# Shaping a minibinder for a STAS domain protein

The target is a STAS domain-containing protein from Nonlabens, possibly a single domain of it. Its site spans strands, loops and helices, with hydrophobic side chains bordered by charged ones. The binder is a helical miniprotein of 94 residues.

Target sequence: MALEIKNIEGVICLKGAVSSSHITEVVNFFKGLIAIESRVIVNFCDVTSNQKSLLREFIKLENNLTDDQEFLFYGATPADAVQLYKEINNPQNFYSIAA

Starting binder: SSPSSSSSAAEKILKKLEKLKEEIEEAREEENPEEIQEILEKLKELFEEVYKEEEESEKLRALKKIKKFAFENLPNEKDMIEVWKFFQMYLILQ

This is the structural model for those sequences.
């Protein structure tokens, strides 16, 4: 099963399996797309594998963008999204857990 | 856009979020969970206000700012999860 990328009504829909070895290639595709498009909105609710890993990389990508670059995404499990945003934006939380 | 576009929809939302941040700080000092719930309802109202914005770029920028505010300032994951659900709903509706 391979990942499909389709533009449906202005939303880029990801469907299928993303192997861990392809996550960087997917991220690089979106970096390029963000550089040339005025708006990138991604729905990845139909990603069947490694959705959380892809979400982690999307949050990292989002953090490196300026306010003028419109990159938004949805379709992740809400609990996973909140967990990853906290981990990525508040890395010192790992120390408080360990103590 | 005009030279006075600094009062854009996203900028108006940021000002409202600054006031909500003060309310969150007061609610945390008083340990008042009902006040946090009221703030969550105000965030939901901000999503509705943003949805009425006609300029797509400003709408999307404002949605992102409300989401970021919630994840940085709300004291518990349950409320952050609810904000994420609202964020997703409004992205789908756009």
């Amino acid at each position: 099963m391979a990942l499909e990328i389709k533009n449906i009504e202005g939303v880029i829909c990801l469907k299928g399996a993303v192997s861990s070895s392809h996550i960087t290639e997917v991220v690089n595709f979106f970096k390029g797309l963000i550089a040339i498009e005025s708006r990138v909105i991604v729905n990845f609710c139909d990603v069947t594998s490694n959705q959380k890993s892809l979400l982690r990389e999307f949050i990292k990508l989002e953090n490196n963008l300026t306010d003028d670059q419109e990159f938004l995404f949805y379709g992740a499990t809400p609990a996973d999204a909140v967990q990853l945003y906290k981990e990525i934006n508040n890395p010192q939380n790992f120390y408080s857990i360990a103590a | 856009s005009s030279p006075s576009s600094s009062s854009s929809a996203a900028e108006k939302i940021l000002k409202k979020l600054e006031k909500l941040k003060e309310e969150i700080e007061e609610a945390r000092e008083e340990e008042n969970p009902e006040e946090i719930q009221e703030i969550l309802e105000k965030l939901k109202e901000l999503f509705e206000e943003v949805y009425k914005e006609e300029e797509e770029s400003e709408k999307l920028r404002a949605l992102k700012k409300i989401k970021k505010f919630a994840f940085e300032n709300l004291p518990n994951e349950k409320d952050m999860i609810e904000v994420w659900k609202f964020f997703q709903m409004y992205l789908i509706l756009q």

All structures here are computed, and each verdict on binding is a prediction drawn from those models, not a measurement.

## 1. Lys85Tyr/Gln94His

What happens when binder Lys85, resting on target Pro78 from helix 4, becomes tyrosine, and terminal Gln94, grazing target Ile41, becomes histidine?

The pair is predicted to weaken binding greatly. No reliable pose emerges, so contacts cannot show which mutation is responsible.

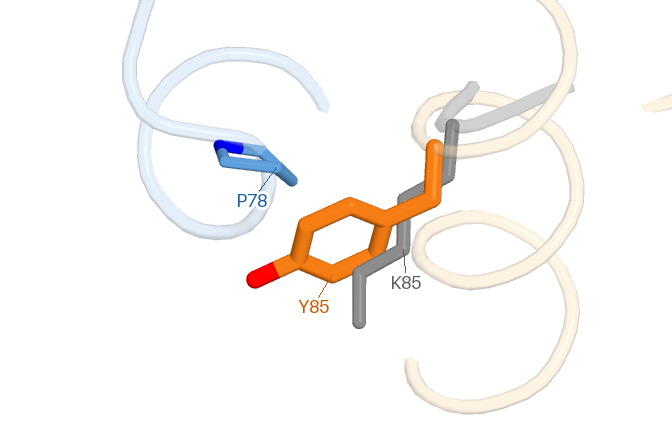
Lys85Tyr beside target Pro78, with the old side chain gray, the new one orange and the target's residues blue. Here and below, any dashes link polar atoms that lie close in one sampled model; only those that persist from model to model count as bonds in the text.

## 2. Arg61Met/Lys65Thr

In helix 3, Arg61 brushes target Asp67 and Glu70, while Lys65 forms a salt bridge with that aspartate. What if both become uncharged?

Binding is predicted to weaken. Met61 lies against target Glu70, Thr65 has no lasting contact, and helix 4 loses some packing on target Pro78 and Lys86. Removing positive charge beside an acidic patch is a plausible cause.

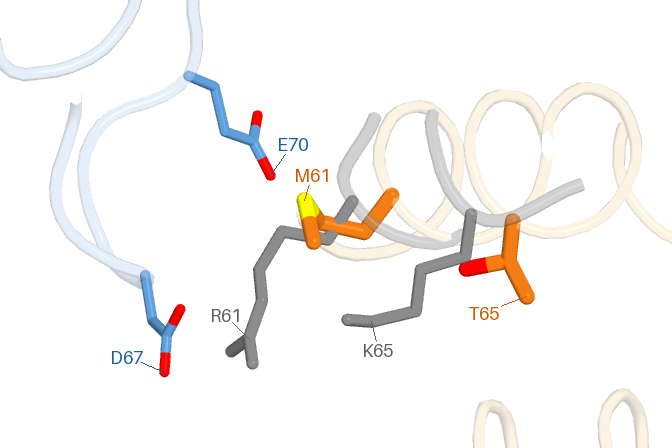
Arg61Met/Lys65Thr with target Asp67 and Glu70.

## 3. Glu56Arg

Glu56, in helix 3, leans on target Arg39. What does reversing its charge do?

It is predicted to strengthen binding, and this becomes the best design so far. Arg56 only skims target Gly10 and Ile41, but binder Arg61 and Lys64 gain salt bridges to target Glu70, and Lys64 meets target Leu72. The benefit may therefore be indirect, with helix 3 settling differently.

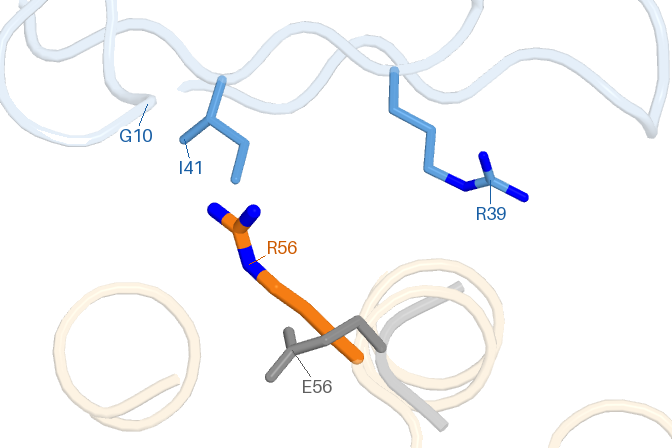
Glu56Arg with target Gly10, Arg39 and Ile41.

## 4. Leu60Arg/Arg61Ala/Met80Tyr

In helix 3, Leu60 sits against target Arg39, Ile41 and Leu72, and Arg61 pairs with target Glu70. In helix 4, Met80 covers target Val82 and Lys86. How does replacing all three fare?

Predicted binding weakens sharply, and the complex cannot be placed with confidence. A charge on hydrophobic surface, a lost salt bridge or a bulky ring could each contribute.

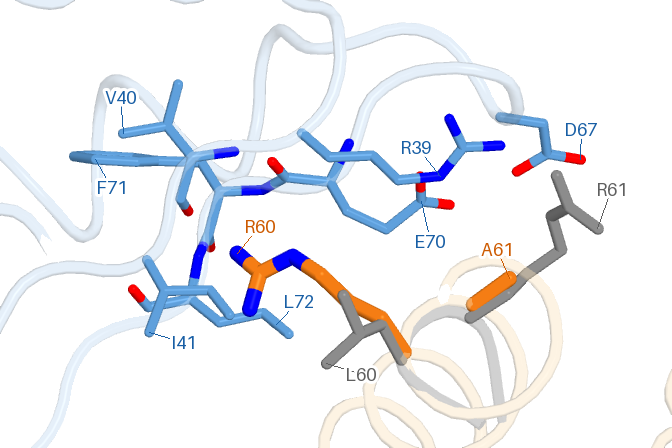
Leu60Arg/Arg61Ala laid onto the earlier design's pose, near target Arg39, Ile41, Glu70 and Leu72.

## 5. Ser2Asn/Ile81Glu

What follows from mutating Ser2, a loop residue without steady target contact, along with Ile81, which meets target Ala79 and Val82 from helix 4?

Binding is predicted to strengthen greatly, and both mutations are carried forward. Asn2 stays free, while Glu81 keeps the old contacts and adds target Pro78. Binder Trp84 and Gln88 gain hydrogen bonds to the backbone of target Ala76. Glu81 may help reseat helix 4, though it is not tested alone.

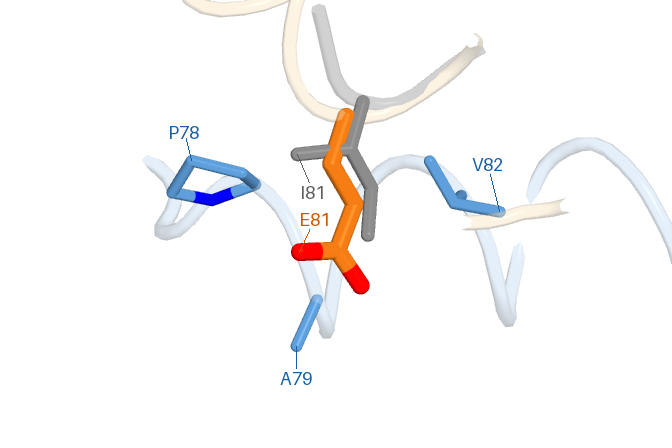
Ile81Glu with target Pro78, Ala79 and Val82.

## 6. Arg61Lys/Phe71Leu

Along helix 3, Arg61 bridges to target Glu70 and Phe71 presses on target Val82 and Tyr85. What do two conservative swaps bring?

They are predicted to weaken binding. Lys61 scarcely reaches its partner, while Leu71 keeps the same neighbors. Binder Trp84 loses target Phe73 and Ala76, Ser57 leaves target Arg39, and Arg56 comes close to that like charge. The smaller side chains may let the interface shift.

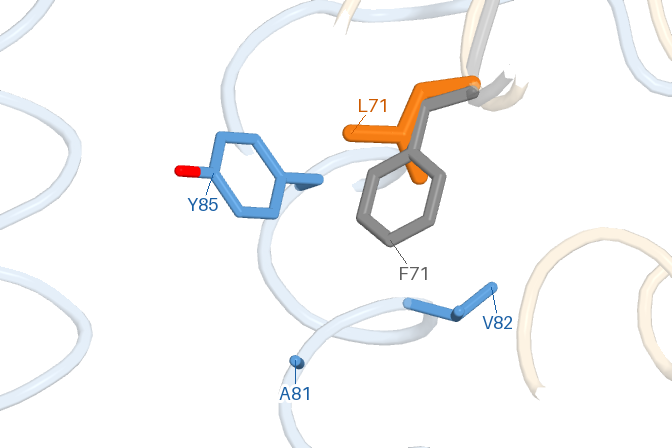
Phe71Leu with target Ala81, Val82 and Tyr85.

## 7. Ile92Lys

Ile92, late in helix 4, rests on target Tyr74. What if it carries a charge?

Predicted binding stays about the same, and the mutation is not kept. Lys92 also lies on the ring, probably using its hydrocarbon stem in place of isoleucine.

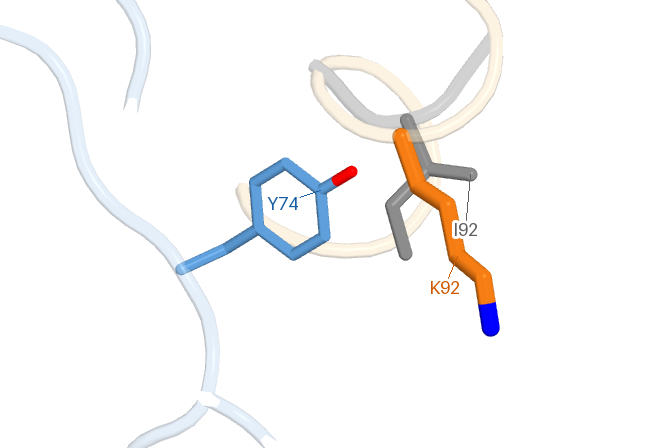
Ile92Lys with target Tyr74.

## 8. Glu77Asp

Glu77, in helix 4, touches target Val82 and forms a salt bridge with target Lys86. Does its length matter?

Shortening it leaves predicted binding essentially level. Asp77 preserves both packing and salt bridge, suggesting that either acid can reach.

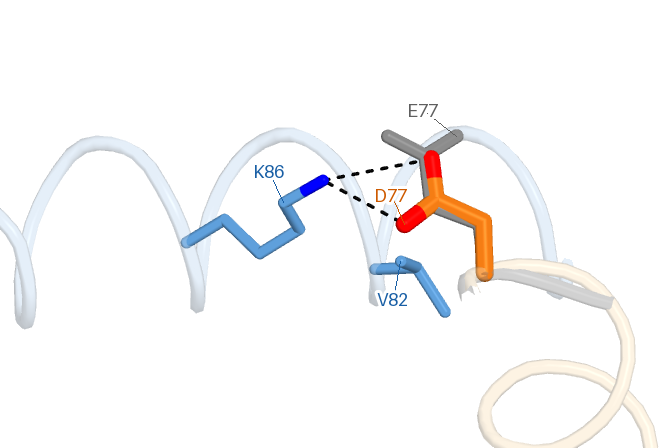
Glu77Asp with target Val82 and Lys86.

## 9. Glu31Asn/Arg61Lys

What if Arg61, the partner of target Glu70, becomes lysine while Glu31, a loop residue off the interface, becomes asparagine?

Little change in binding is predicted. Asn31 makes no steady contact, Lys61 gives up the salt bridge, and Ser57 loses target Arg39. Since Arg61Lys is tolerated here, Phe71Leu looks the likelier cause of the setback in variant 6.

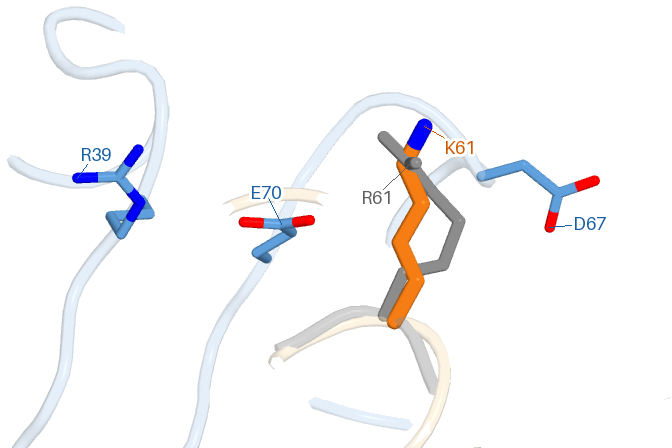
Arg61Lys with target Arg39, Asp67 and Glu70.

## 10. Phe71Thr/Leu91Trp

Binder Phe71 covers target Val82 and Tyr85, and Leu91 of helix 4 nestles among target Ile41, Leu72, Phe73 and Tyr74. What comes of shrinking one and enlarging the other?

The variant is predicted to weaken binding severely and has no dependable pose. Threonine may cover too little hydrophobic surface, or tryptophan may crowd the strands; the two effects cannot be separated.

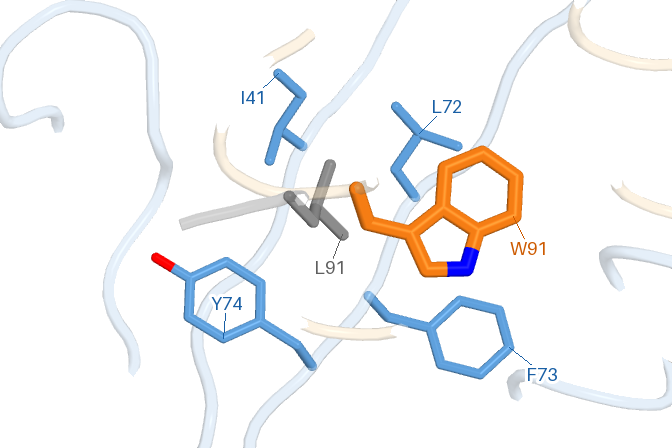
Leu91Trp with target Ile41, Leu72, Phe73 and Tyr74.

## 11. Ser4His/Lys65Tyr/Trp84Tyr

Loop residue Ser4 and, by now, Lys65 lack steady target contacts. Trp84, in helix 4, touches target Phe73, Pro78, Ala81 and Tyr85 and hydrogen-bonds to the backbone of target Ala76. What happens when all three change?

Together they are predicted to strengthen binding, giving a new best design so far. His4 remains free, and Tyr84 retains only target Pro78 and Ala81. Tyr65 hydrogen-bonds to target Asp67, while binder Lys64 gains a salt bridge to it and hydrogen bonds to the backbone of target Asp67 and Gln69. This polar network may outweigh the lost packing, but no single mutation can be credited.

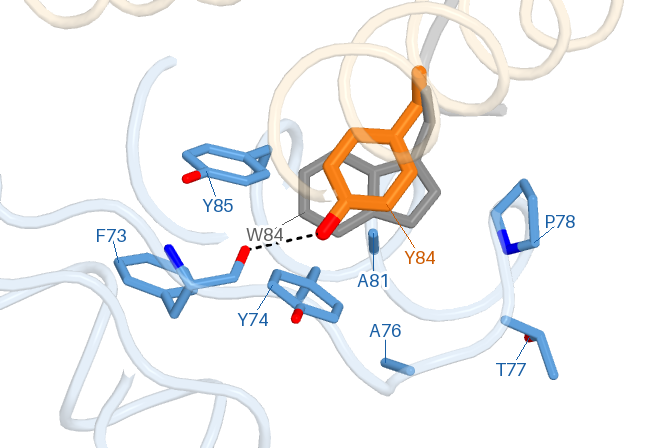
Trp84Tyr with target Phe73, Ala76, Pro78, Ala81 and Tyr85.

## 12. Ser5Asn/Ser57Ala

Ser5 sits in a loop off the interface, and Ser57 of helix 3 touches target Arg39. What does replacing these serines do?

Binding is predicted to hold steady. Asn5 stays free and Ala57 keeps the contact, so the hydroxyl seems dispensable.

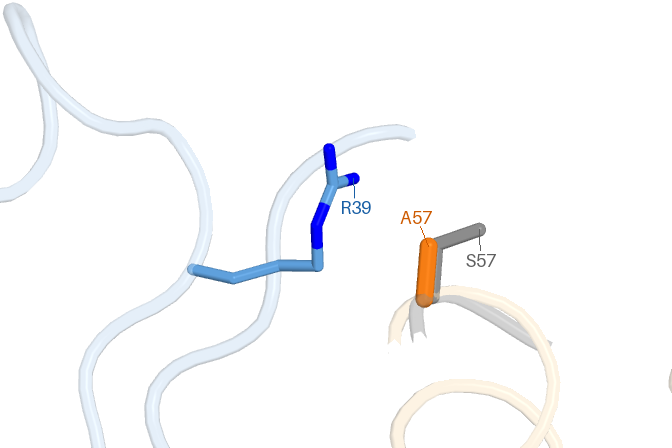
Ser57Ala with target Arg39.

## 13. Lys44His/Ile92Lys

How does the design respond to mutating Lys44, off the interface in helix 2, together with Ile92, which lies on target Tyr74?

Predicted binding barely moves. His44 finds no partner and Lys92 stays on the ring. Binder Gln94 loses target Ile41, apparently a minor contact.

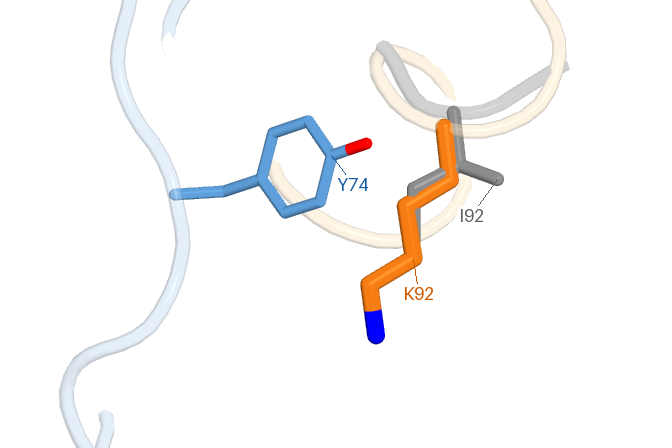
Ile92Lys beside target Tyr74.

## 14. Ser8Pro/Ser57Ala

What if Ser8, a loop residue without a target partner, becomes proline while Ser57, against target Arg39, becomes alanine?

No appreciable shift in binding is predicted. Ala57 again holds its contact, and Pro8 has none, so any stiffening probably stays outside the interface.

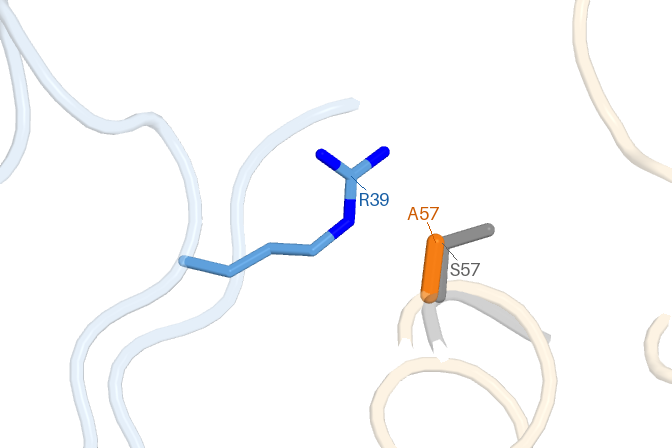
Ser57Ala beside target Arg39.

## 15. Glu34Lys

Glu34, in helix 2, has no steady target contact. Does reversing its charge register?

Predicted binding is much as before. Lys34 is likely too distant from the target to matter.

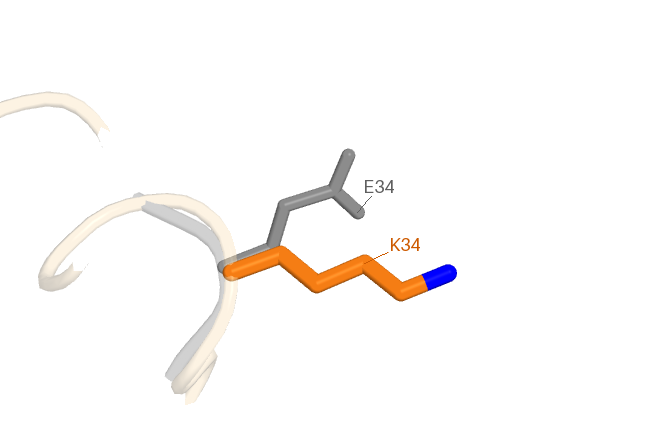
Glu34Lys, with no target residue near enough to draw.

## 16. Glu77Asp

Binder Glu77 still meets target Val82 and Lys86. How does aspartate fare in the best design so far?

Once more, predicted binding is about unchanged, presumably because the packing and salt bridge survive.

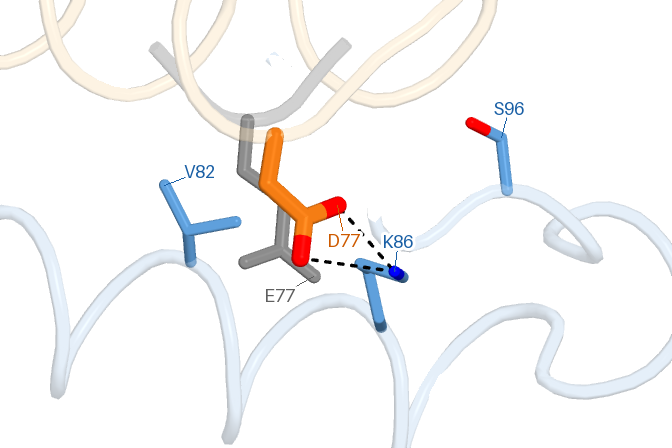
Glu77Asp with target Val82, Lys86 and Ser96.

## 17. Ser5Asn/Met89Glu/Ile92Lys

Loop residue Ser5 and Met89 of helix 4 have no lasting target contacts, while Ile92 touches target Tyr74. What does this combination do?

It leaves predicted binding roughly where it was. Asn5 and Glu89 stay unengaged, Lys92 keeps the ring contact, and Gln94 slips off target Ile41. The central packing appears to be spared.

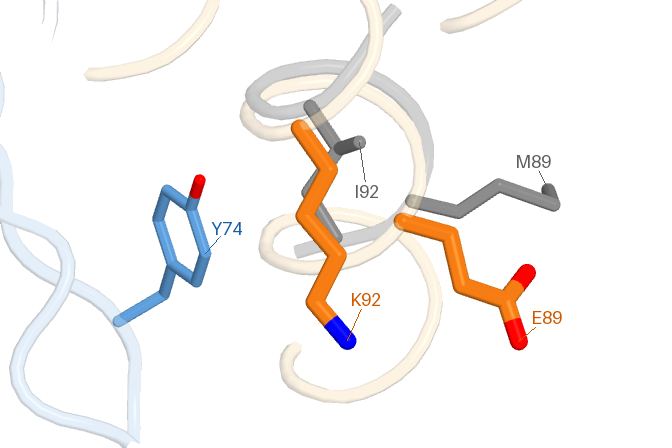
Ile92Lys/Met89Glu with target Tyr74.

## Which design comes out ahead?

Variant 11 is the overall best, carrying Ser2Asn/Ser4His/Glu56Arg/Lys65Tyr/Ile81Glu/Trp84Tyr. It is predicted to bind far more strongly than the start, with a confidently modeled interface.

Final binder: SNPHSSSSAAEKILKKLEKLKEEIEEAREEENPEEIQEILEKLKELFEEVYKEEERSEKLRALKYIKKFAFENLPNEKDMEEVYKFFQMYLILQ

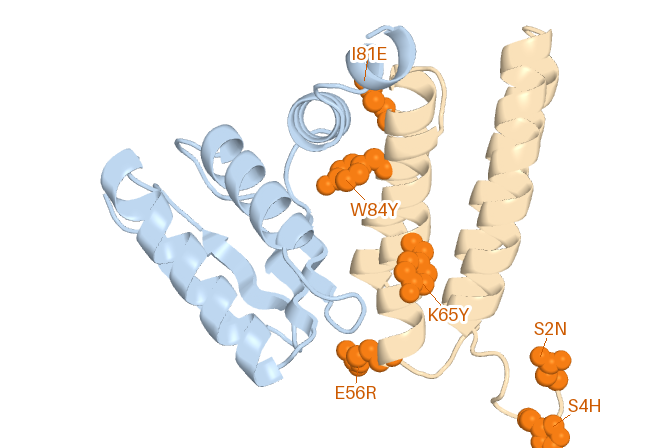
The final complex, with the target pale blue, the binder pale orange and side chains that differ from the start as orange spheres.

## What does this target want from a binder?

The predictions favor a hydrophobic center built from helices 3 and 4. Binder Leu60, Phe87 and Leu91 cover the target's strands around Ile41, Leu72 and Tyr74. Binder Phe71, Met80 and an aromatic residue at 84 cover the target's helix from Pro78 to Lys86.

Around that center, they favor polar partners: binder Lys64 and Tyr65 at target Asp67, positive side chains near target Glu70 and Glu62, Gln88 at the backbone of target Gly75, and either acid at 77 facing target Lys86. Arginine is preferred over glutamate at binder position 56, and glutamate at 81 accompanies a large predicted gain. Alanine at 57, lysine at 92 and the tested changes to helix 2 make little difference.

The predictions argue against stripping positive charge from binder positions 61 and 65 together. They also suggest caution with smaller residues at 71, arginine at 60, and large rings at 80, 85 or 91, although each of these is tested only alongside other mutations.